An antibody that settles on a surface rich in charged and polar side chains must displace the water that already satisfies them, and offer something in return. The target here, a KTSC domain-containing protein from Bacteroidota, poses this problem across strands, loops and part of a helix, where acidic, basic and hydroxyl groups lie close together. Every structure and effect described here is predicted, and none rests on a binding measurement.

Target sequence: MKNLLFILLFPLLSCQGQDCSKLPATFQSYDQAVELVRSSEFKIDETVNTSKSSWIRGAEYYSCDGITGFFILTTDKQDYIYRDMPVEIWDGFKNADSFGSYYNSHIKGKWLMEL

Starting antibody Fv: VH: EVQLQQSGPELVQPGASVKISCKTSGYTFTVGTMHWVKQSHGKSLEWIGGITVYYDTASYKQSFKDKATLTVDKSSSTAYMELNSLTSEDSAVYYCATRKLRYWGQGTLVTVSA VL: DILLTQSPAILSVSPGERVSFSCRASQSIGYFLHWFQQRINGSPRLLIEYASKLKSGIPSRFSGSGSGTDFTLTINSVESEDIADYYCQQGIDNPVTFGSGTKLEIK

Backbone model:
């Protein structure tokens, strides 16, 4: 018999342990998108310390190609995820004097992920 | 599945150098950061540094800048850490870890004979 | 550097008890606190990401809470295989830092 055997193994972490090129084109929920993006490897994977912000509790950027990427904004209410955000917008955000003001001026209303 | 296989234990004399390897499989090595962590016997985990493989750029905790050198060989999907000028204070288990510390190697024991 | 202070150093409990581990950061790190388990002779194993997100494959008796500077890991009913050292970790700023650890013992 052939052999190759127990191919039916279940790599429980397969999607969550994958590189960014293996992310699905669409996600089933915003929570799934955040989980999969946070657990994938990217060429750019950056987090900025938002402790100076009165309402932004976290900000992360993940780019597979170094040109556009996912942006995750964490608040006390929930995580918000954006896609196809230019790396230049992220560079502006992480260097901004006010993260909240920059978000409102350059990010709000753009790139929010749609399911 | 992601696997990180480290080189075997080292017993070395003071003043020597050692180069620990961390061979990877099961993910795209050229995307992400490889971290290195020291754990002295009975003590906590101490971050040594990390190397962003795509950019071939290492960063170090200040206390390790003159002690450790991080490199990668993209063609063999292997990360390396060299420790120089070893003393008994360098005796520890050294780990490689990747994917934001989600996957760890098995550890490499370095014993510097006093 | 962001200092993570864990307390207590040792927790000694009976099987089935609820136990909580404390981690305090020297400055706000938002929700960017992660918890690891290390059994004797083992490598660190990620349990909780982002303060409260249970890693796939980790038993549901583990949970995490907190934000800013004060964080808690909880085991709601301790089992014998939970004997280990537990570490909190942050990577929001370099250098990456770990807490000093809490050893869990079973009476």
């Amino acid at each position: 018999m052939k052999n190759l055997l127990f191919i039916l193994l279940f790599p429980l972490l397969s999607c969550q342990g994958q590189d960014c090129s293996k992310l699905p084109a669409t996600f089933q929920s915003y929570d799934q998108a955040v989980e999969l993006v946070r657990s994938s490897e990217f060429k750019i994977d950056e987090t900025v310390n938002t402790s100076k912000s009165s309402w932004i509790r976290g900000a992360e950027y993940y780019s597979c190609d170094g040109i556009t990427g996912f942006f995750i904004l964490t608040t006390d209410k929930q995580d918000y995820i954006y896609r196809d955000m230019p790396v230049e917008i992220w560079d502006g955000f992480k260097n901004a004097d006010s993260f909240g003001s920059y978000y409102n001026s350059h990010i709000k209303g753009k790139w929010l992920m749609e399911l | 599945e992601v696997q990180l296989q480290q080189s075997g234990p080292e017993l070395v004399q003071p003043g020597a150098s050692v180069k620990i390897s961390c061979k990877t499989s099961g993910y795209t090595f050229t995307v992400g950061t490889m971290h290195w962590v020291k754990q002295s016997h009975g003590k906590s985990l101490e971050w040594i540094g990390g190397i962003t493989v795509y950019y071939d750029t290492a960063s170090y905790k200040q206390s390790f800048k003159d002690k450790a050198t991080l490199t990668v060989d993209k063609s063999s999907s292997t990360a390396y850490m060299e420790l120089n000028s070893l003393t008994s204070e360098d005796s520890a288990v050294y780990y490689c870890a990747t994917r934001k510390l989600r996957y760890w190697g098995q550890g490499t024991l370095v014993t510097v004979s006093a | 550097d962001i200092l993570l202070t864990q307390s207590p150093a040792i927790l000694s409990v009976s099987p089935g008890e609820r136990v909580s581990f404390s981690c305090r950061a020297s400055q706000s790190i938002g929700y960017f606190l992660h918890w690891f388990q290390q059994r004797i002779n083992g490598s660190p194993r990620l349990l909780i990401e982002y303060a409260s997100k249970l890693k796939s494959g980790i038993p549901s008796r583990f949970s995490g809470s907190g934000s800013g500077t004060d964080f808690t890991l909880t085991i709601n009913s301790v089992e014998s295989e939970d004997i280990a050292d537990y570490y909190c970790q942050q990577g929001i700023d370099n250098p990456v830092t770990f807490g000093s650890g809490t050893k869990l013992e079973i009476k």

Antibody residues are marked heavy or light, and all others belong to the target. Numbering is sequential along each chain. Each variant is compared with the reference, the best design so far, which is initially the starting Fv.

What does light Ser28Ala, in CDR-L1, do to the complex?

Prediction: Computed binding drops sharply, and the variant cannot be placed reliably on the target. The serine only grazes the target's Asn49 and Ser51. Its hydroxyl might help to shape or solvate the loop, but such faint contacts do not explain so large a loss.

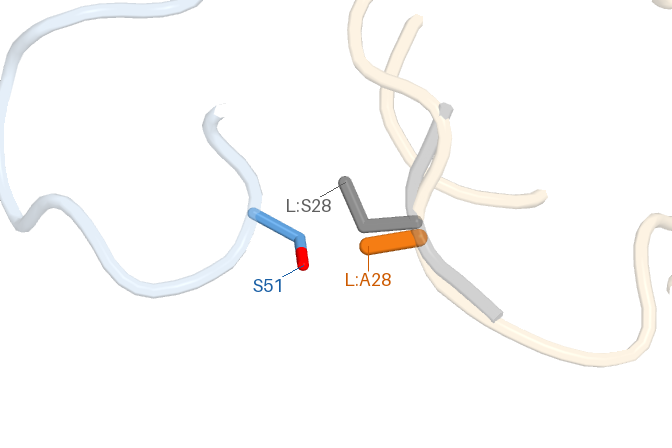
Light Ser28Ala near target Ser51, laid onto the reference pose, with the old side chain gray, the new one orange and the target's residues blue. These views use one predicted model apiece and draw its polar contacts as dashes; the text counts only contacts that most of the models share.

How does heavy Gly32Arg/Lys100Arg/Tyr103Met with light Gly30Tyr compare?

Prediction: It comes out far behind, with no dependable binding arrangement. In the reference, heavy Lys100 forms a salt bridge with Asp45 and a hydrogen bond with Tyr62, while heavy Tyr103 has no lasting contact. Both glycines lie close to the target, the heavy one by Glu41 and Phe42, the light one by Arg57. Large side chains could crowd these places, though no single substitution can be blamed.

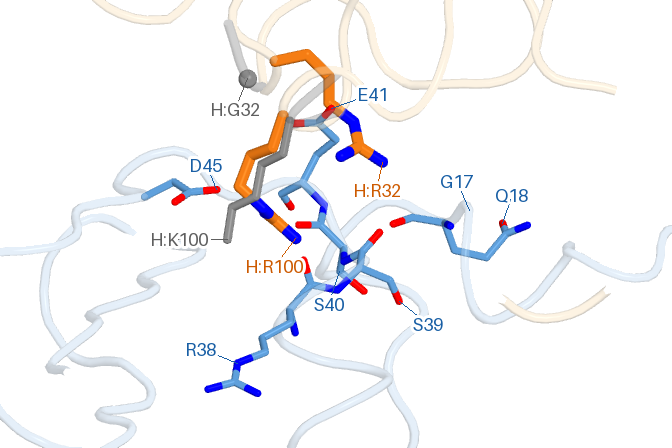
Heavy Lys100Arg and Gly32Arg laid onto the reference pose, with target residues including Arg38, Glu41 and Asp45.

What follows from removing a methyl group in CDR-H1 with heavy Thr28Ser?

Prediction: Computed binding goes up, and this variant becomes the reference. Threonine rests against Asp19 and hydrogen-bonds to it, whereas serine only brushes it in this model. The contacts do not account for the gain, although an unbranched side chain may let the hydroxyl adjust more freely beside the carboxylate.

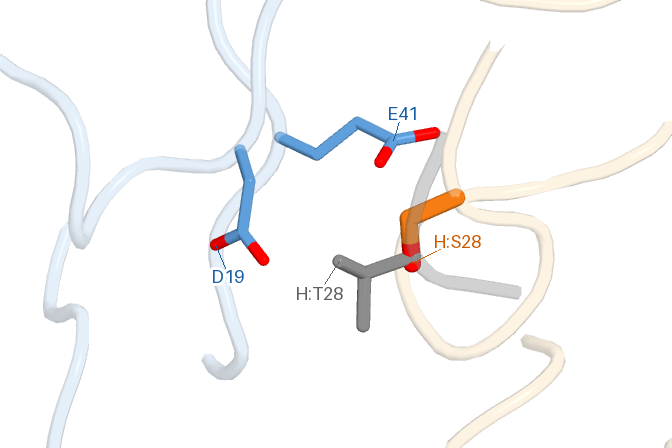
Heavy Thr28Ser beside target Asp19 and Glu41.

What happens when heavy Tyr27Arg/Tyr55Phe is combined with light Tyr50Trp/Ser56Arg?

Prediction: The variant falls far behind, and its position on the target becomes uncertain. Heavy Tyr55 lies against Lys43 and light Tyr50 against Arg38, pairings that suit aromatic rings and long cationic side chains. The other two positions have no persistent contact. Altered rings or added positive charge could be responsible, but their effects cannot be separated.

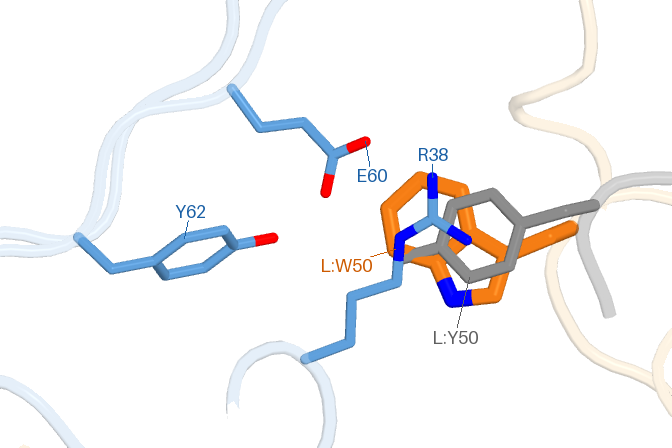
Light Tyr50Trp with target Arg38, Glu60 and Tyr62.

What is the effect of light Tyr31Phe, which keeps a CDR-L1 ring and removes its hydroxyl?

Prediction: Computed binding goes down steeply, leaving no trustworthy model of the complex. The tyrosine lies against Arg57, Thr74 and Asp76 and hydrogen-bonds to Asp76. Phenylalanine cannot make that bond, which suggests that the carboxylate needs a polar partner here.

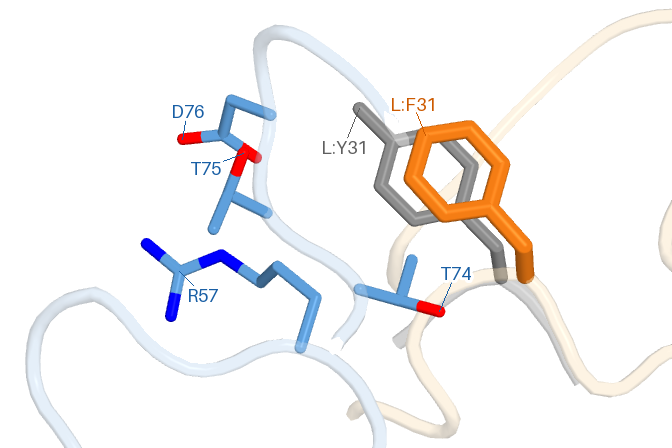
Light Tyr31Phe with target Arg57, Thr74, Thr75 and Asp76.

How does the design respond to heavy Arg99Ser in CDR-H3?

Prediction: It comes out ahead, and the substitution is carried forward. Arginine forms a salt bridge with Glu41 and a hydrogen bond with the Gly17 backbone. Serine instead hydrogen-bonds to Glu41, and light Gln27 gains a hydrogen bond to Asn49. A small donor may satisfy the glutamate without the cost of immobilizing and dehydrating a long, charged side chain.

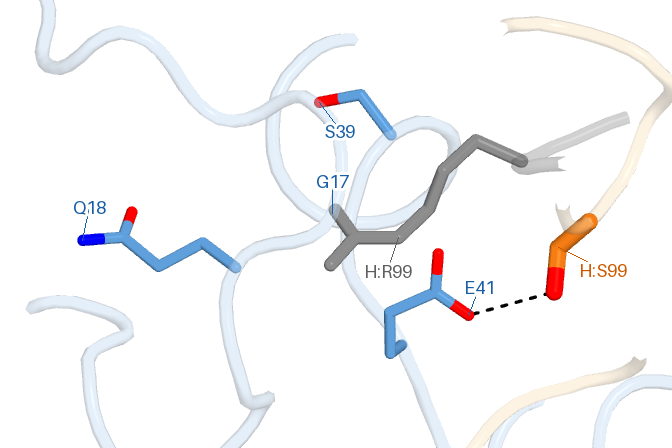
Heavy Arg99Ser with target Gly17, Gln18, Ser39 and Glu41.

What does a small side chain at light Gly30Ser contribute?

Prediction: Computed binding is essentially unchanged, so the reference stays. Serine meets Arg57 more fully than glycine does, but neighboring light Tyr31 leaves Arg57 and hydrogen-bonds to Arg38 and Asp79. The bond from light Gln27 to Asn49 also disappears. These gains and losses seem to cancel.

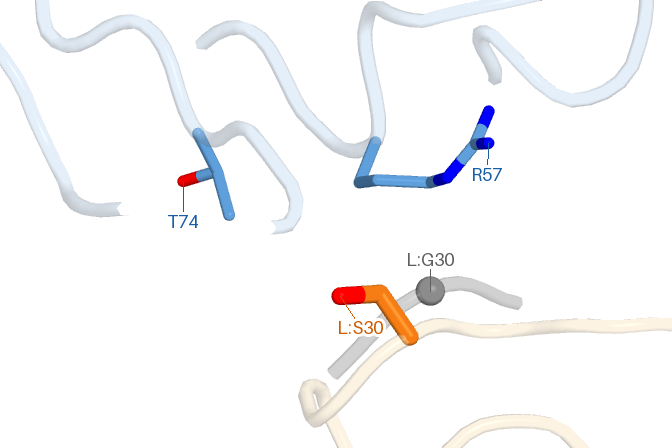
Light Gly30Ser beside target Arg57 and Thr74.

Does moving a branch point in CDR-L3 with light Ile92Leu matter?

Prediction: The variant comes out behind. Both isomers touch Asn49, but with leucine, light Tyr31 loses its hydrogen bond to Asp76 and its contact with Arg57, and light Gln27 lets go of Asn49. The new shape may disturb how the adjacent CDR-L1 sits in this design.

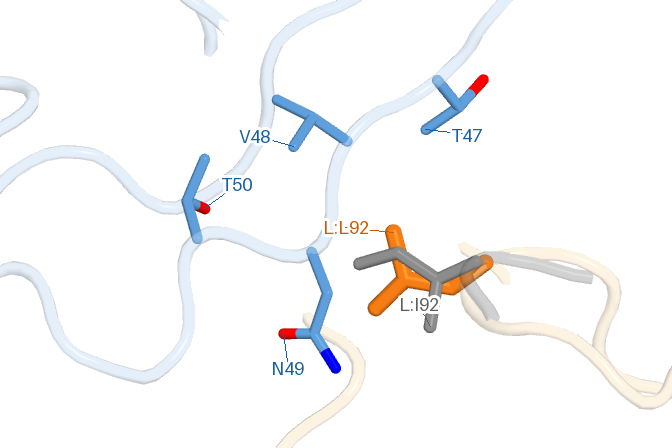
Light Ile92Leu with target Thr47, Val48, Asn49 and Thr50.

What comes of reversing a charge in CDR-H3 with heavy Arg102Asp?

Prediction: Computed binding falls a long way, and no reliable docking emerges. Arginine hydrogen-bonds to the Arg38 backbone and lies against Ser39. Aspartate is much shorter and cannot donate to a backbone carbonyl, so the likely problem is lost reach and bonding, perhaps worsened by its negative charge.

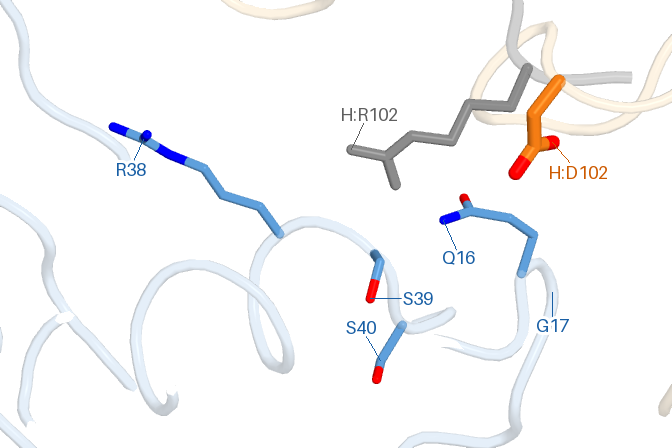
Heavy Arg102Asp with target residues including Arg38, Ser39 and Ser40.

What if heavy Tyr54Ala removes a ring from CDR-H2?

Prediction: The variant draws about level, and the reference is retained. Alanine still touches Lys43, as tyrosine does, and heavy Val31 now reaches the lysine too. Some contacts lapse elsewhere, including a hydrogen bond that heavy Ser28 makes to Asp19 in this reference. The ring itself appears dispensable.

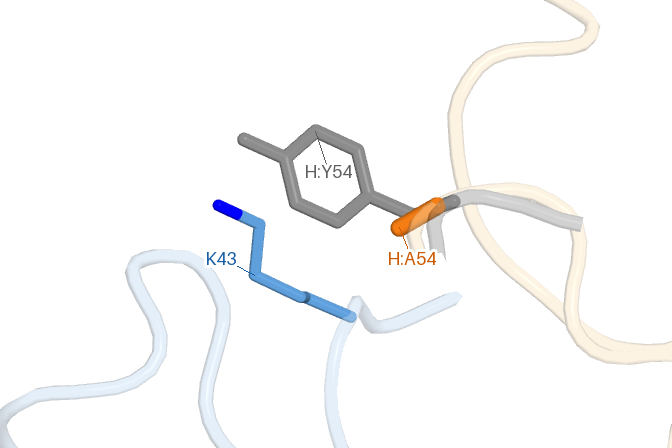
Heavy Tyr54Ala beside target Lys43.

And what if the same position takes an amide, in heavy Tyr54Gln?

Prediction: This one lands far behind. Glutamine makes no lasting contact with the target. Heavy Tyr55 also leaves Lys43, and heavy Lys100 no longer rests against Tyr62. Since alanine is tolerated, the trouble is probably a flexible polar group where the lysine's hydrocarbon stem favors a nonpolar neighbor.

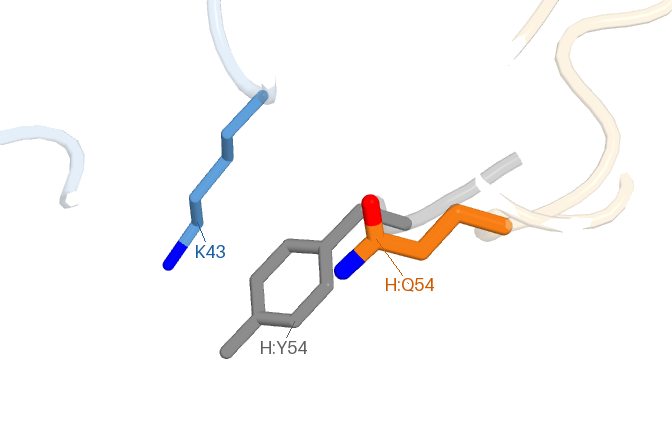
Heavy Tyr54Gln beside target Lys43.

Where does heavy Tyr27Asn/Gly32Pro with light Phe32Tyr/Lys55Tyr stand?

Prediction: Computed binding goes down by a wide margin. Light Tyr32 keeps the ring's contacts with Thr47, Gly58 and Glu60 and adds hydrogen bonds to Glu60 and the Ala59 backbone. However, heavy position 27 loses Gly17, and light position 55 loses its hydrogen bond to Gln16. The backbone bond between heavy Gly32 and Phe42 also goes, plausibly because proline has no amide hydrogen and restricts the loop. Together these losses may outweigh the new bonds.

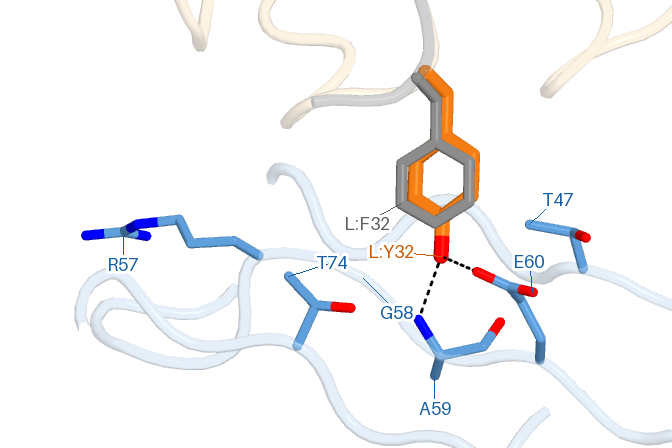
Light Phe32Tyr with target residues including Thr47, Gly58, Ala59 and Glu60.

How does heavy Val31Ile fare alongside light Gly30Gln/Tyr31Arg/Phe32Tyr?

Prediction: The variant comes out ahead, and all four substitutions enter the reference. Heavy Ile31 extends valine's contacts with Glu41 and Phe42 to Asp19 and Lys43. Light Gln30 reaches Thr50 and Ser51, hydrogen-bonding to Thr50 and the Arg57 backbone. Light Arg31 gives up the ring's contacts but forms a salt bridge with Asp76, supplying the polar partner that phenylalanine could not. Light Tyr32 again bonds to Glu60 and the Ala59 backbone. Each change makes chemical sense, but the credit belongs to the group.

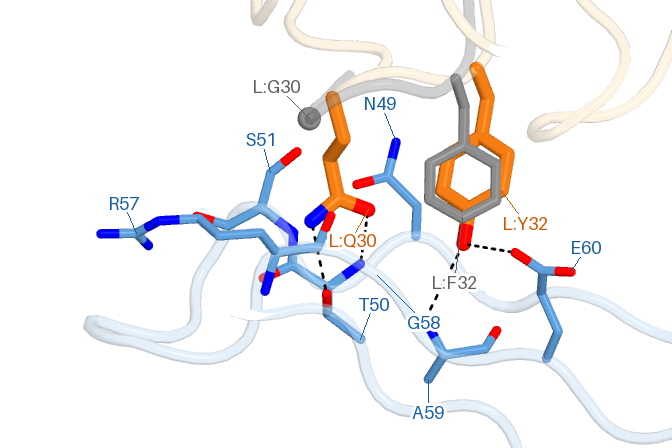
Light Phe32Tyr and Gly30Gln with target residues including Thr50, Ser51, Arg57, Ala59 and Glu60.

What results from heavy Tyr54Arg together with light Ser28Asn/Tyr50Asp/Ile92Thr?

Prediction: Computed binding is much lower, and the antibody shifts on the target. Heavy Arg54 leaves Lys43, possibly repelled by its like charge, and only skims Val87. Light Asp50 loses the tyrosine's contact with Arg38 despite having the complementary charge. Light Asn28 keeps a backbone bond to Asn49, and light Thr92 still touches Thr47, Val48 and Asn49. The lost ring contacts are suspects, though neither is isolated.

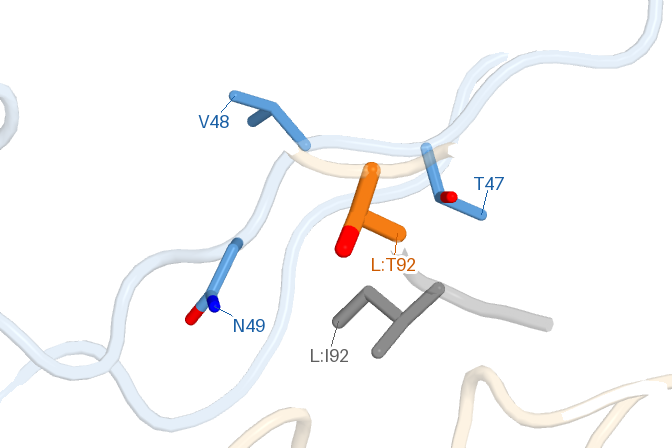
Light Ile92Thr with target Thr47, Val48 and Asn49.

How does a hydrophobic side chain do in CDR-H3, with heavy Ser99Leu?

Prediction: It trails the reference by a large margin. Leucine presses against Glu41 without replacing serine's hydrogen bond, and the distant salt bridge from light Arg31 to Asp76 is lost. With serine ahead of both arginine and leucine, this position appears to favor a residue that is both small and polar.

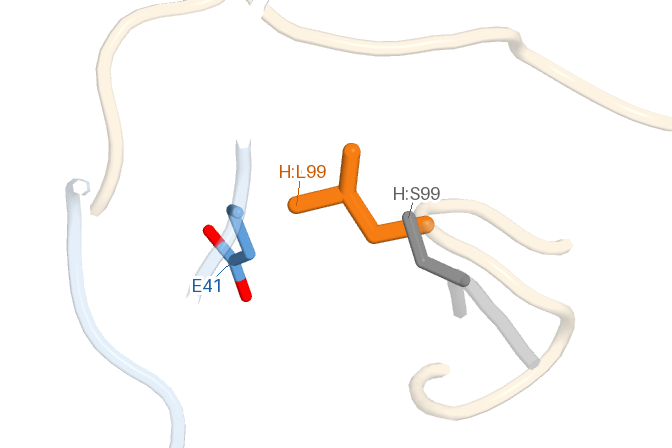
Heavy Ser99Leu beside target Glu41.

What is the outcome of heavy Tyr54Phe/Arg102Tyr/Tyr103Met plus light Ile29Phe?

Prediction: Computed binding goes down. Heavy Phe54 still meets Lys43, heavy Tyr102 preserves the bond to the Arg38 backbone, and heavy Met103 grazes Gln16 as tyrosine does. Light position 29 loses a faint contact with Asn49, and light Gln30 loses its bond to the Arg57 backbone. The bulkier phenylalanine may distort CDR-L1, but the contacts leave the cause unsettled.

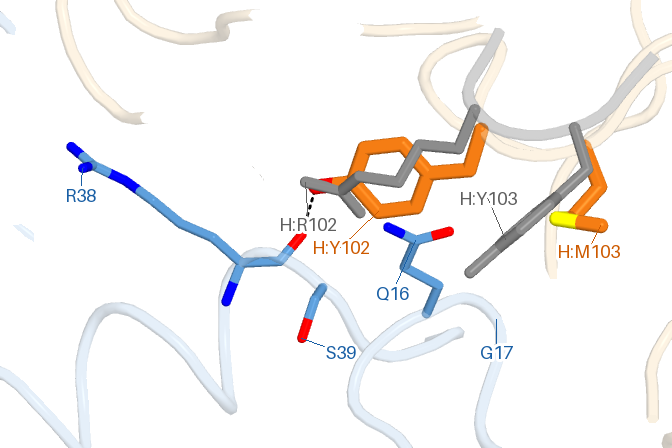
Heavy Arg102Tyr and Tyr103Met with target Gln16, Gly17, Arg38 and Ser39.

What does removing a CDR-H1 hydroxyl with heavy Tyr27Phe do?

Prediction: The two designs are about even, and tyrosine stays. It lies against Glu41, whereas phenylalanine only brushes Gly17. Unlike the tyrosine formerly at light position 31, this one makes no hydrogen bond to the target, which may explain the tolerance.

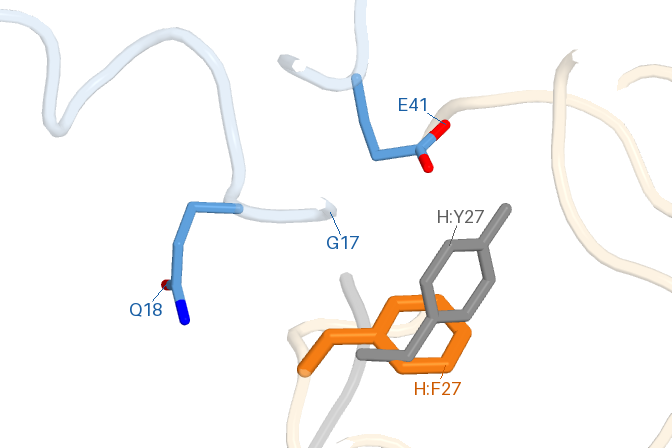
Heavy Tyr27Phe with target Gly17, Gln18 and Glu41.

How does heavy Met34Ile with light Ser52Asn/Ile92Leu/Asn94Lys compare?

Prediction: Computed binding holds roughly steady, and the reference is kept. Only light position 92 has persistent target contact, and leucine retains Thr47 and Asn49 while losing Val48. Light Arg31 gains a bond to the Thr75 backbone. Leucine's earlier penalty is not evident, perhaps because CDR-L1 has changed or the accompanying substitutions offset it.

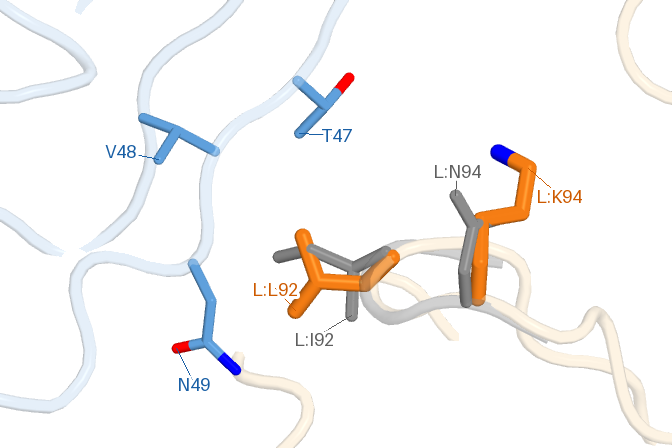
Light Ile92Leu and Asn94Lys with target Thr47, Val48 and Asn49.

The best design overall carries heavy Thr28Ser/Val31Ile/Arg99Ser and light Gly30Gln/Tyr31Arg/Phe32Tyr. It comes out far ahead of the starting Fv in the prediction, with a confidently modelled interface.

Final antibody Fv: VH: EVQLQQSGPELVQPGASVKISCKTSGYSFTIGTMHWVKQSHGKSLEWIGGITVYYDTASYKQSFKDKATLTVDKSSSTAYMELNSLTSEDSAVYYCATSKLRYWGQGTLVTVSA VL: DILLTQSPAILSVSPGERVSFSCRASQSIQRYLHWFQQRINGSPRLLIEYASKLKSGIPSRFSGSGSGTDFTLTINSVESEDIADYYCQQGIDNPVTFGSGTKLEIK

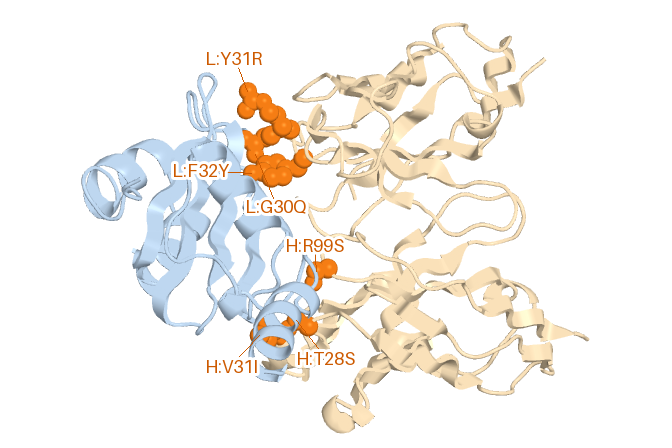
The whole final complex, with the target pale blue, the antibody pale orange and the side chains that differ from the start as orange spheres.

Against this target, the predictions favor well-placed polar partners for the acidic residues. On the heavy chain, that means serine at 28 beside Asp19 and serine at 99 bonding to Glu41. Heavy Lys100 pairs with Asp45 and Tyr62, and heavy Arg102 reaches the Arg38 backbone. On the light chain, the favored set is Gln30 for Thr50 and the Arg57 backbone, Arg31 for Asp76, and Tyr32 for Glu60 and the Ala59 backbone, although these were adopted together with heavy Ile31.

Nonpolar and aromatic contacts complete the modelled interface: heavy Ile31 over Glu41 to Lys43, heavy Tyr54 and Tyr55 against Lys43, light Tyr50 against Arg38, and light Ile92 along Thr47 to Asn49. Heavy position 54 also tolerates alanine, and heavy position 27 phenylalanine. The predictions disfavor leucine or arginine at heavy 99, glutamine at heavy 54, aspartate at heavy 102, phenylalanine at light 31 and alanine at light 28. Replacing heavy Gly32 also warrants caution, though that evidence comes only from combined substitutions.